Designing a nanobody against a Xenorhabdus DUF2591 protein

How does a binder cover exposed hydrophobic side chains while also satisfying the charges and backbone groups around them? That is the problem posed by this site on a DUF2591 domain-containing protein from Xenorhabdus, where strands bearing phenylalanine, leucine and isoleucine also carry glutamate and lysine. All structures and outcomes here are a model's predictions, plausible but untested by experiment.

Target sequence: MKIKTSELTGRALDWAVCLAIGGTANADNTVIIPPNGVYCLLSNGAGDFTPTTNWSQSGELIERYKVKFEHSVHIWFASCKRGMLALGRTPQIAICRAVVTAQLGDEVDIPDELVEGV

Starting nanobody: QVQLQESGGGLVQAGGSLRLSCAASGRTSSIAVMGWFRKAPGKEREFVAAIIWSRGSTYYADSVKGRFAFSRDNAKNTVYLQMNSLKPEDTAVYYCVAYAPRSDDPDDDALVAYWGQGTQVTVSS

In silico complex, binder last:
Amino acid sequence: MKIKTSELTGRALDWAVCLAIGGTANADNTVIIPPNGVYCLLSNGAGDFTPTTNWSQSGELIERYKVKFEHSVHIWFASCKRGMLALGRTPQIAICRAVVTAQLGDEVDIPDELVEGV
Amino acid sequence: QVQLQESGGGLVQAGGSLRLSCAASGRTSSIAVMGWFRKAPGKEREFVAAIIWSRGSTYYADSVKGRFAFSRDNAKNTVYLQMNSLKPEDTAVYYCVAYAPRSDDPDDDALVAYWGQGTQVTVSS
């Protein structure tokens, strides 16, 4: 299912980050593994790839993609490419959205199980 | 350096609609983000919606998603918030905000917030 990057949150955003950094999904899109092979993320939301909530994983993104991020009155902003600003309620969410936007654009294909309509 | 003028507030019955406008003037070419916040008595100021100016990407608070729609008119430096299916809980003063760098210095690109004066929205049951 294609989802706007600005609407991604939770484990759907984690999946999109894995894609953006060059992760490999199996043919059925039931598991995705980042390039270093240390983490995994399942289409049911299980797994230890959690850059949207884990600072050490989001910190690797900051270094790799030269992410600038800042807080300005109730909003976190992040960007890693001129003109590709993203927003989030947490710094990790803003950073992850910025990386996904820069690498994959404004829409990402996410396993249906991770996209809850609510 | 950025001035914002809201309009379009008023009194409406529950289930009704209003469209808020926010016209920007001054150093408008530097605006990176436009948004709306709201403040109800006894509550903290709450994020409502925002738009990334360069790309048109929109962000909504969960409480308004599907009911409010953010749009813009680049030619007039104006943004709109279409508010549908209004509820009494939407009653608040709505503030337009613009996030832009404070100066033209390319080495000082930190975003600061510029606020409008607010427009009252009252939703009666």

Residues are numbered sequentially along each chain, without an antibody numbering scheme. Edits are always to the binder, and each design is built on and compared with the best so far, the incumbent.

1. Q: Binder I52 in CDR2 rests against target L85 and L87. Y99 in CDR3 covers target S72, I75 and F77 and hydrogen-bonds to the V73 backbone. Do I52->Y and Y99->D improve predicted affinity? A: No, it is far poorer, and the model cannot place the binder reliably. Tyrosine may crowd the leucines, while aspartate puts a charge against a largely nonpolar patch. Either could be responsible.

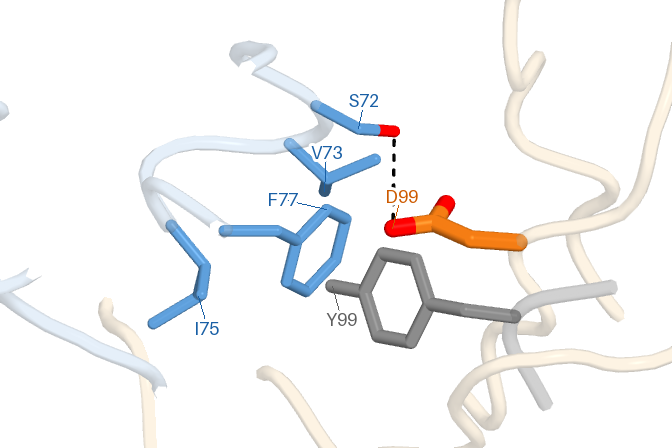
Y99->D beside target S72, V73, I75 and F77, with the old side chain gray, the new one orange and target residues blue. Only one of the repeated predictions is pictured each time, with dashes for its possible hydrogen bonds; some don't hold up in repeat predictions, and the text doesn't count them.

2. Q: Binder S54 in CDR2 only grazes target G83, while Y99 lies across target I75 and F77. Is a design with S54->D and Y99->D worth synthesizing for tighter binding? A: No, it is predicted to bind far worse, with no dependable pose. Aspartate at 99 is common to both designs so far, which casts suspicion on it without clearing the other edits.

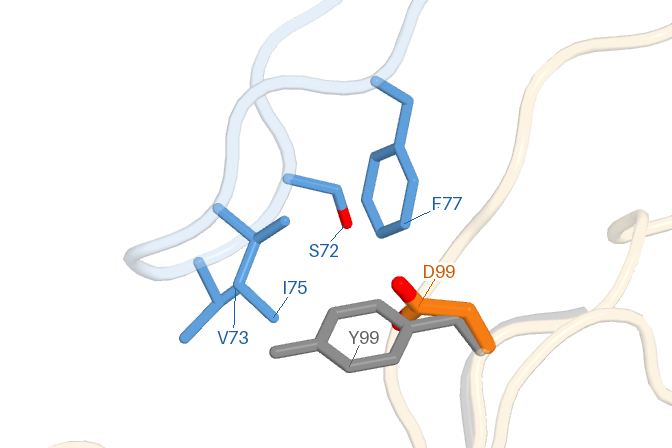
Y99->D laid onto the earlier design's pose, near target S72, V73, I75 and F77.

3. Q: Binder R55 in CDR2 leans on target M84 and forms a salt bridge with D106. L111 in CDR3 contacts target E70 and F77, and its backbone hydrogen-bonds to E70 and S72. Do R55->S and L111->S strengthen binding? A: No, predicted binding is much weaker, and the pose becomes uncertain. Serine is probably too short to replace either the salt bridge or the nonpolar contact.

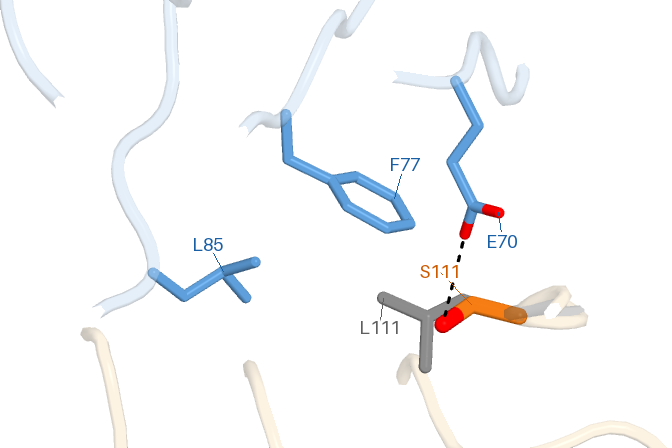
L111->S with target E70, F77 and L85.

4. Q: Binder L111 sits against target E70 and F77, and its neighbor V112 just brushes target S72. With L111->E and V112->L, does the design bind more tightly than the incumbent? A: No, far less tightly in the model, which finds no convincing arrangement. A glutamate next to target E70 would bring two negative charges together, though the larger leucine may also contribute.

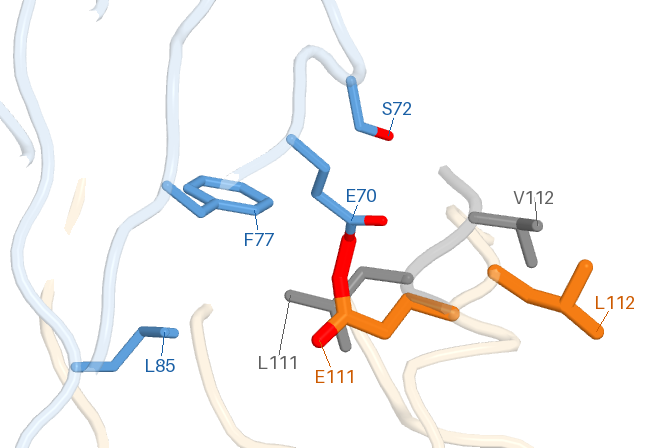
L111->E and V112->L with target E70, S72, F77 and L85.

5. Q: Binder S54 scarcely reaches target G83, and Y99 offers its ring to target I75 and F77 and a hydrogen bond to V73. Do S54->N and Y99->F give better affinity? A: Yes, predicted affinity improves, and this design becomes the incumbent. N54 hydrogen-bonds to the target G83 backbone, while F99 keeps only the contact with target F77. The longer reach of asparagine may explain the gain, but the edits are not tested separately.

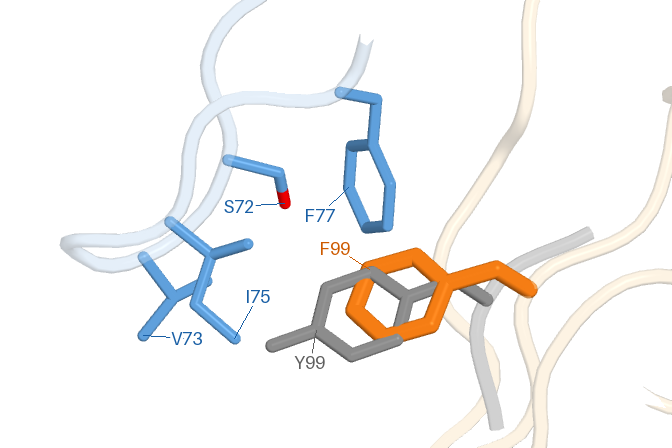
Y99->F with target S72, V73, I75 and F77.

6. Q: Binder N54 bonds to the target G83 backbone, and T58 in CDR2 bonds through its own backbone to target S6. Is a design with N54->S and T58->R worth making? A: No, it is expected to bind worse. R58 keeps the backbone bond and adds nothing, while S54 falls back to a marginal contact with target G83. Losing the asparagine's hydrogen bond is a likely cause, although arginine could carry its own cost.

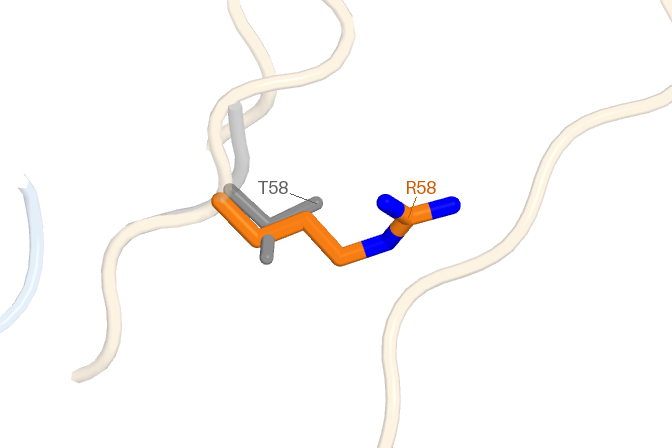
T58->R, with no target residue close enough to be drawn.

7. Q: Binder I52 touches target L85 and L87. Y59 in CDR2 lies against target S6, L87 and R97 and hydrogen-bonds to the L87 backbone. Do I52->Y and Y59->G strengthen binding? A: No, computed binding weakens greatly, and no trustworthy pose emerges. Glycine removes a whole side chain from beside target L87, and tyrosine at 52 may again be too bulky.

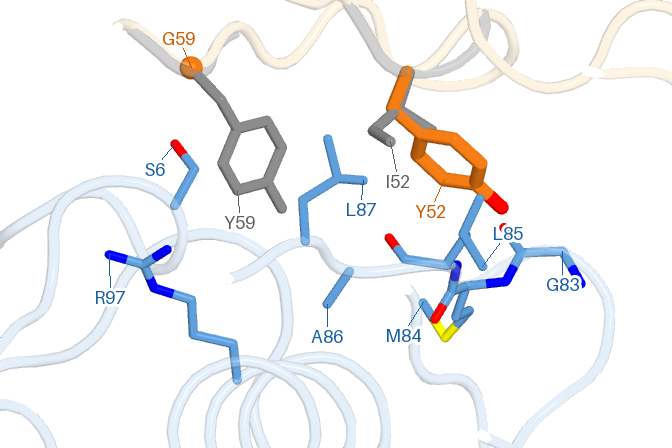
Y59->G and I52->Y laid onto the earlier design's pose, near target S6, L85, L87 and R97.

8. Q: Binder I52 meets target L85 and L87, while F99 meets only target F77. With I52->V and F99->Y, does the design bind more tightly? A: Yes, it is predicted to, and it becomes the incumbent, keeping N54. Y99 recovers target S72, I75 and the V73 backbone bond. Nearby, binder L111 gains a backbone bond to target S72, and binder A113 meets target V73. V52 only skims the leucines, so the gain may come from tyrosine seating CDR3 better, though valine could help in ways the contacts do not show.

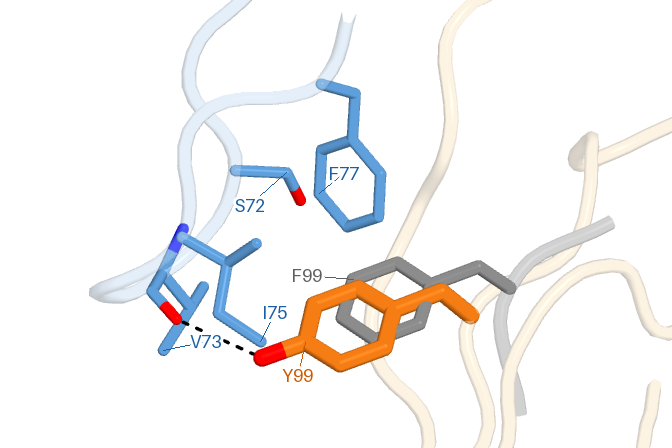
F99->Y with target S72, V73, I75 and F77.

9. Q: Binder Y99 spans target S72, I75 and F77, and L111 lies against target E70 and F77. Do Y99->S and L111->H improve affinity? A: No, modelled affinity is far poorer. S99 retains only target F77. H111 adds a hydrogen bond to target E70 but loses F77 and the backbone bond to S72. Binder F37 trades target I75 for V73, and binder D109 presses against target K68. The new contacts apparently cannot repay the lost coverage of the hydrophobic patch.

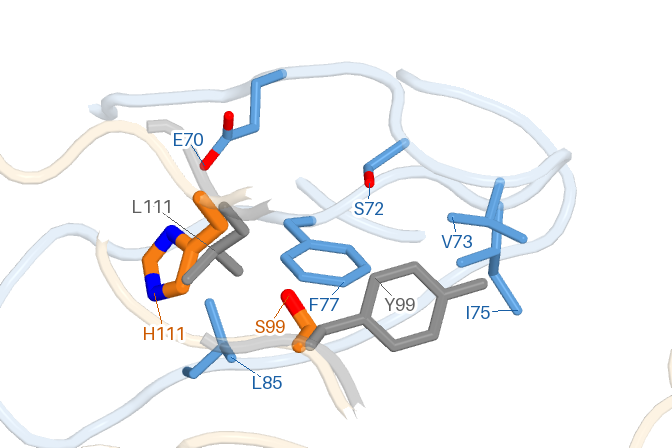
L111->H and Y99->S with target E70, S72, I75 and F77.

10. Q: Binder V52 lightly touches target L85 and L87, and A110 in CDR3 is at the fringe of target E70. Is a design with V52->Y and A110->N worth synthesizing? A: No, the prediction is much worse binding, without a settled pose. Every design with tyrosine at 52 has fared badly, suggesting limited room there, although each carries a second edit.

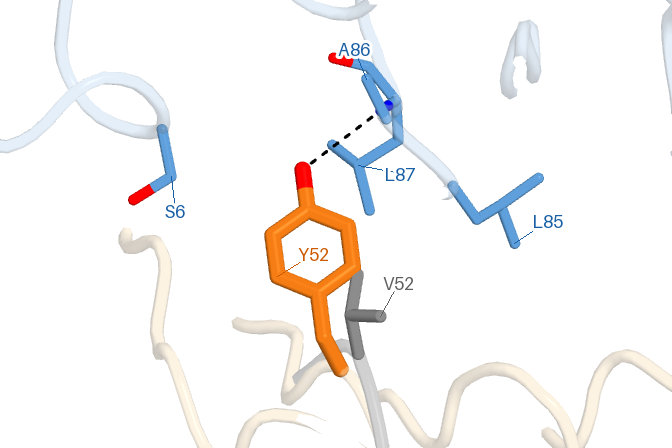
V52->Y with target S6, L85, A86 and L87.

11. Q: Binder Y59 contacts target S6, L87 and R97 and bonds to the L87 backbone, while L111 contacts target E70 and F77. Do Y59->M and L111->K strengthen binding? A: Yes, predicted binding is stronger, and both edits pass into the new incumbent. M59 gives up the hydrogen bond and lies along target L87, G88 and R89. K111 keeps leucine's contacts and backbone bonds, reaches target L85 and forms a salt bridge with E70. Binder V52 closes onto target L87, while binder F37 loses target I75. Lysine plausibly suits this spot because its carbon chain covers nonpolar surface while its tip pairs with the acid, but methionine may share the credit.

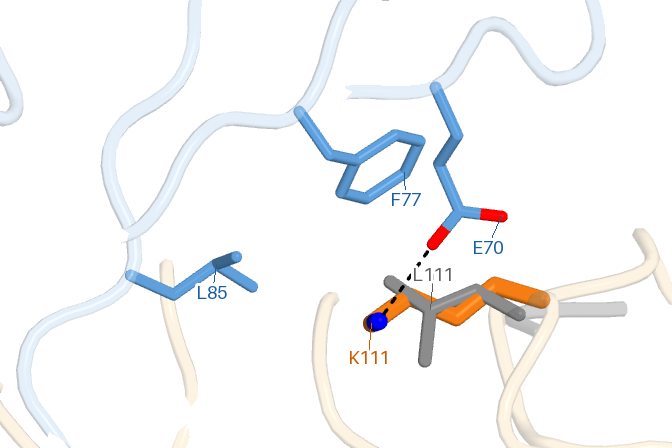
L111->K with target E70, F77 and L85.

12. Q: Binder V33 in CDR1 nestles against target F77 and L87, and K111 pairs with target E70. With V33->I and K111->R, does the design bind more tightly? A: No, far less tightly by prediction, and its placement is unreliable. Both edits are conservative, and no contacts are available to explain the drop. The extra methyl group or the broader guanidinium may overfill the space around target F77.

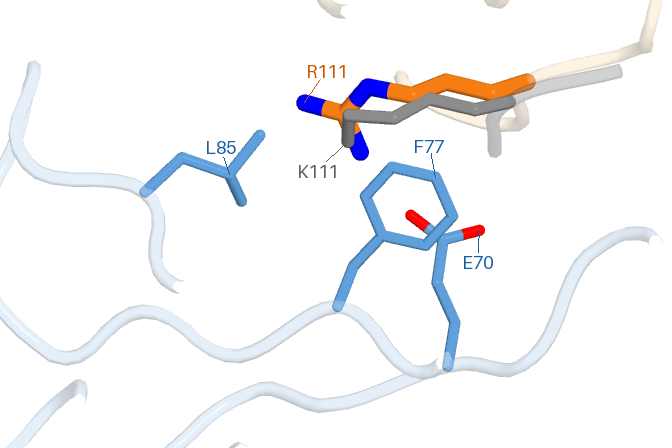
K111->R laid onto the earlier design's pose, near target E70, F77 and L85.

13. Q: Binder V52 rests on target L87, and Y99 covers target S72, I75 and F77. Do V52->I and Y99->E give better affinity? A: No, predicted affinity falls sharply, and the model settles on no clear pose. Isoleucine at 52 is tolerated in earlier designs, so the likelier cause is glutamate, which is costly to strip of water against a hydrophobic surface.

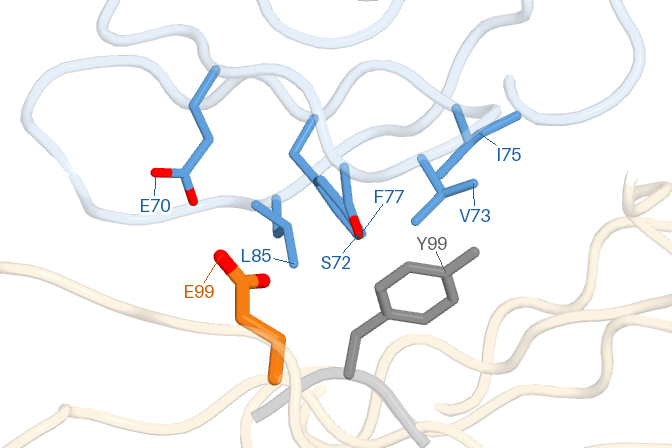
Y99->E with target E70, S72, V73, I75 and F77.

14. Q: Binder R55 contacts target M84 and pairs with D106, while Y99 bonds to the target V73 backbone. Is a design with R55->Y and Y99->E worth making? A: No, it is expected to bind far worse, and the pose is doubtful. Tyrosine cannot form the salt bridge, and an acid at 99 again accompanies a large loss, so the value of R55 alone stays unknown.

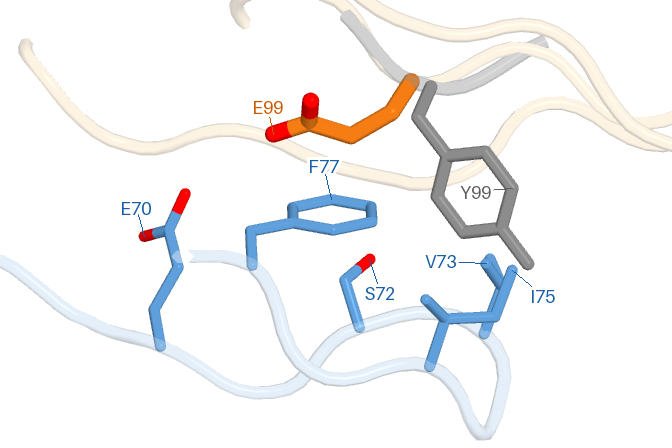
Y99->E with target S72, V73, I75 and F77.

15. Q: Binder Y99 lies over target I75 and F77, and A110 is only just in reach of target E70. Do Y99->L and A110->R strengthen binding? A: No, modelled binding is much weaker, with no credible pose. Leucine is hydrophobic but lacks the flat ring shared by tyrosine and phenylalanine, which may be what this patch needs. Arginine could also disturb the loop.

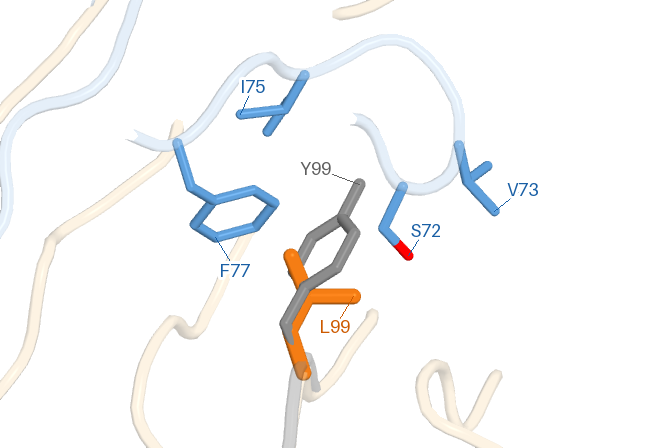
Y99->L laid onto the earlier design's pose, near target S72, V73, I75 and F77.

16. Q: Binder M59 runs along target L87, G88 and R89, and K111 contacts target F77 and L85 while pairing with E70. With M59->Y and K111->F, does the design bind more tightly? A: No, it is computed to bind far less tightly. Y59 resumes its earlier contacts. F111 keeps lysine's packing and backbone bonds but loses the salt bridge, and binder D109 now sits close to the like-charged target E70. Lysine may therefore also offset repulsion between those acids, though losing methionine could matter too.

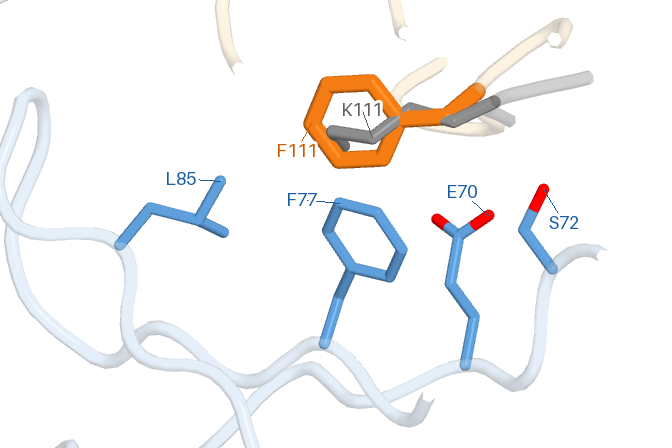
K111->F with target E70, S72, F77 and L85.

17. Q: Binder A32 in CDR1 makes slight contact with target L85, as A50 in CDR2 does with target I75 and L87. Do A32->L and A50->P improve affinity? A: No, predicted affinity is far poorer, and the binder cannot be positioned with confidence. Proline may distort the strand leading into the CDR2 loop, and leucine may not fit where alanine does.

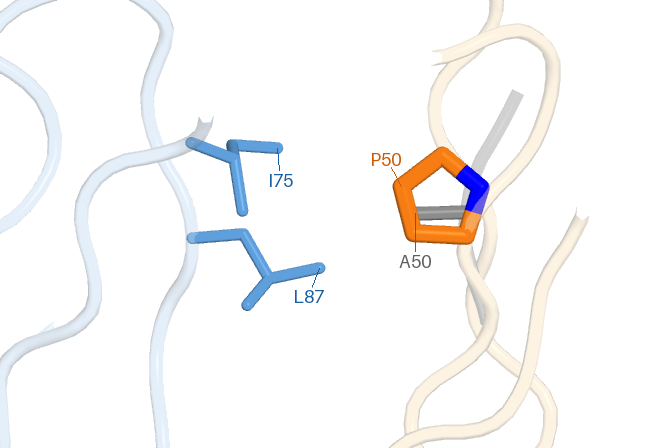
A50->P with target I75 and L87.

The best overall is design 11, which carries I52->V, S54->N, Y59->M and L111->K. It is predicted to bind far better than the starting nanobody, with a confidently modelled interface.

Final sequence: QVQLQESGGGLVQAGGSLRLSCAASGRTSSIAVMGWFRKAPGKEREFVAAIVWNRGSTMYADSVKGRFAFSRDNAKNTVYLQMNSLKPEDTAVYYCVAYAPRSDDPDDDAKVAYWGQGTQVTVSS

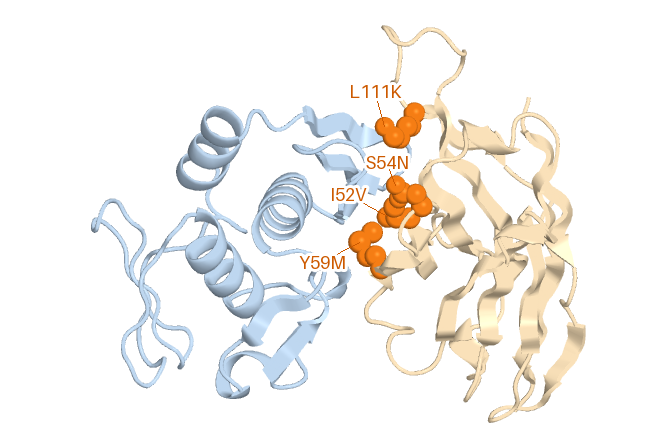
The final complex, with the target pale blue, the binder pale orange and side chains that differ from the start as orange spheres.

What does this target want? The predictions favor covering its I75, F77 and L87 with nonpolar groups and satisfying the polar groups around them. In CDR3, they favor an aromatic ring at binder 99, probably tyrosine for its bond to target V73, and lysine at 111 to span target F77, L85 and E70. Around target L87, they favor compact valines at binder 33 and 52 and methionine at 59. At the rim, the favored design pairs binder N54 with the target G83 backbone, R55 with target D106 and D109 with target K68. Binder F37, F47, A113 and W115 cover the target's V73 to I75 stretch.

The predictions disfavor acidic or other nonaromatic residues at binder 99, tyrosine at 52, and every replacement tried at 111 except lysine, including arginine. They also advise caution with glycine at 59, proline at 50 and added bulk at 32 or 33. Because the edits come in pairs, the warnings that recur across designs deserve the most weight.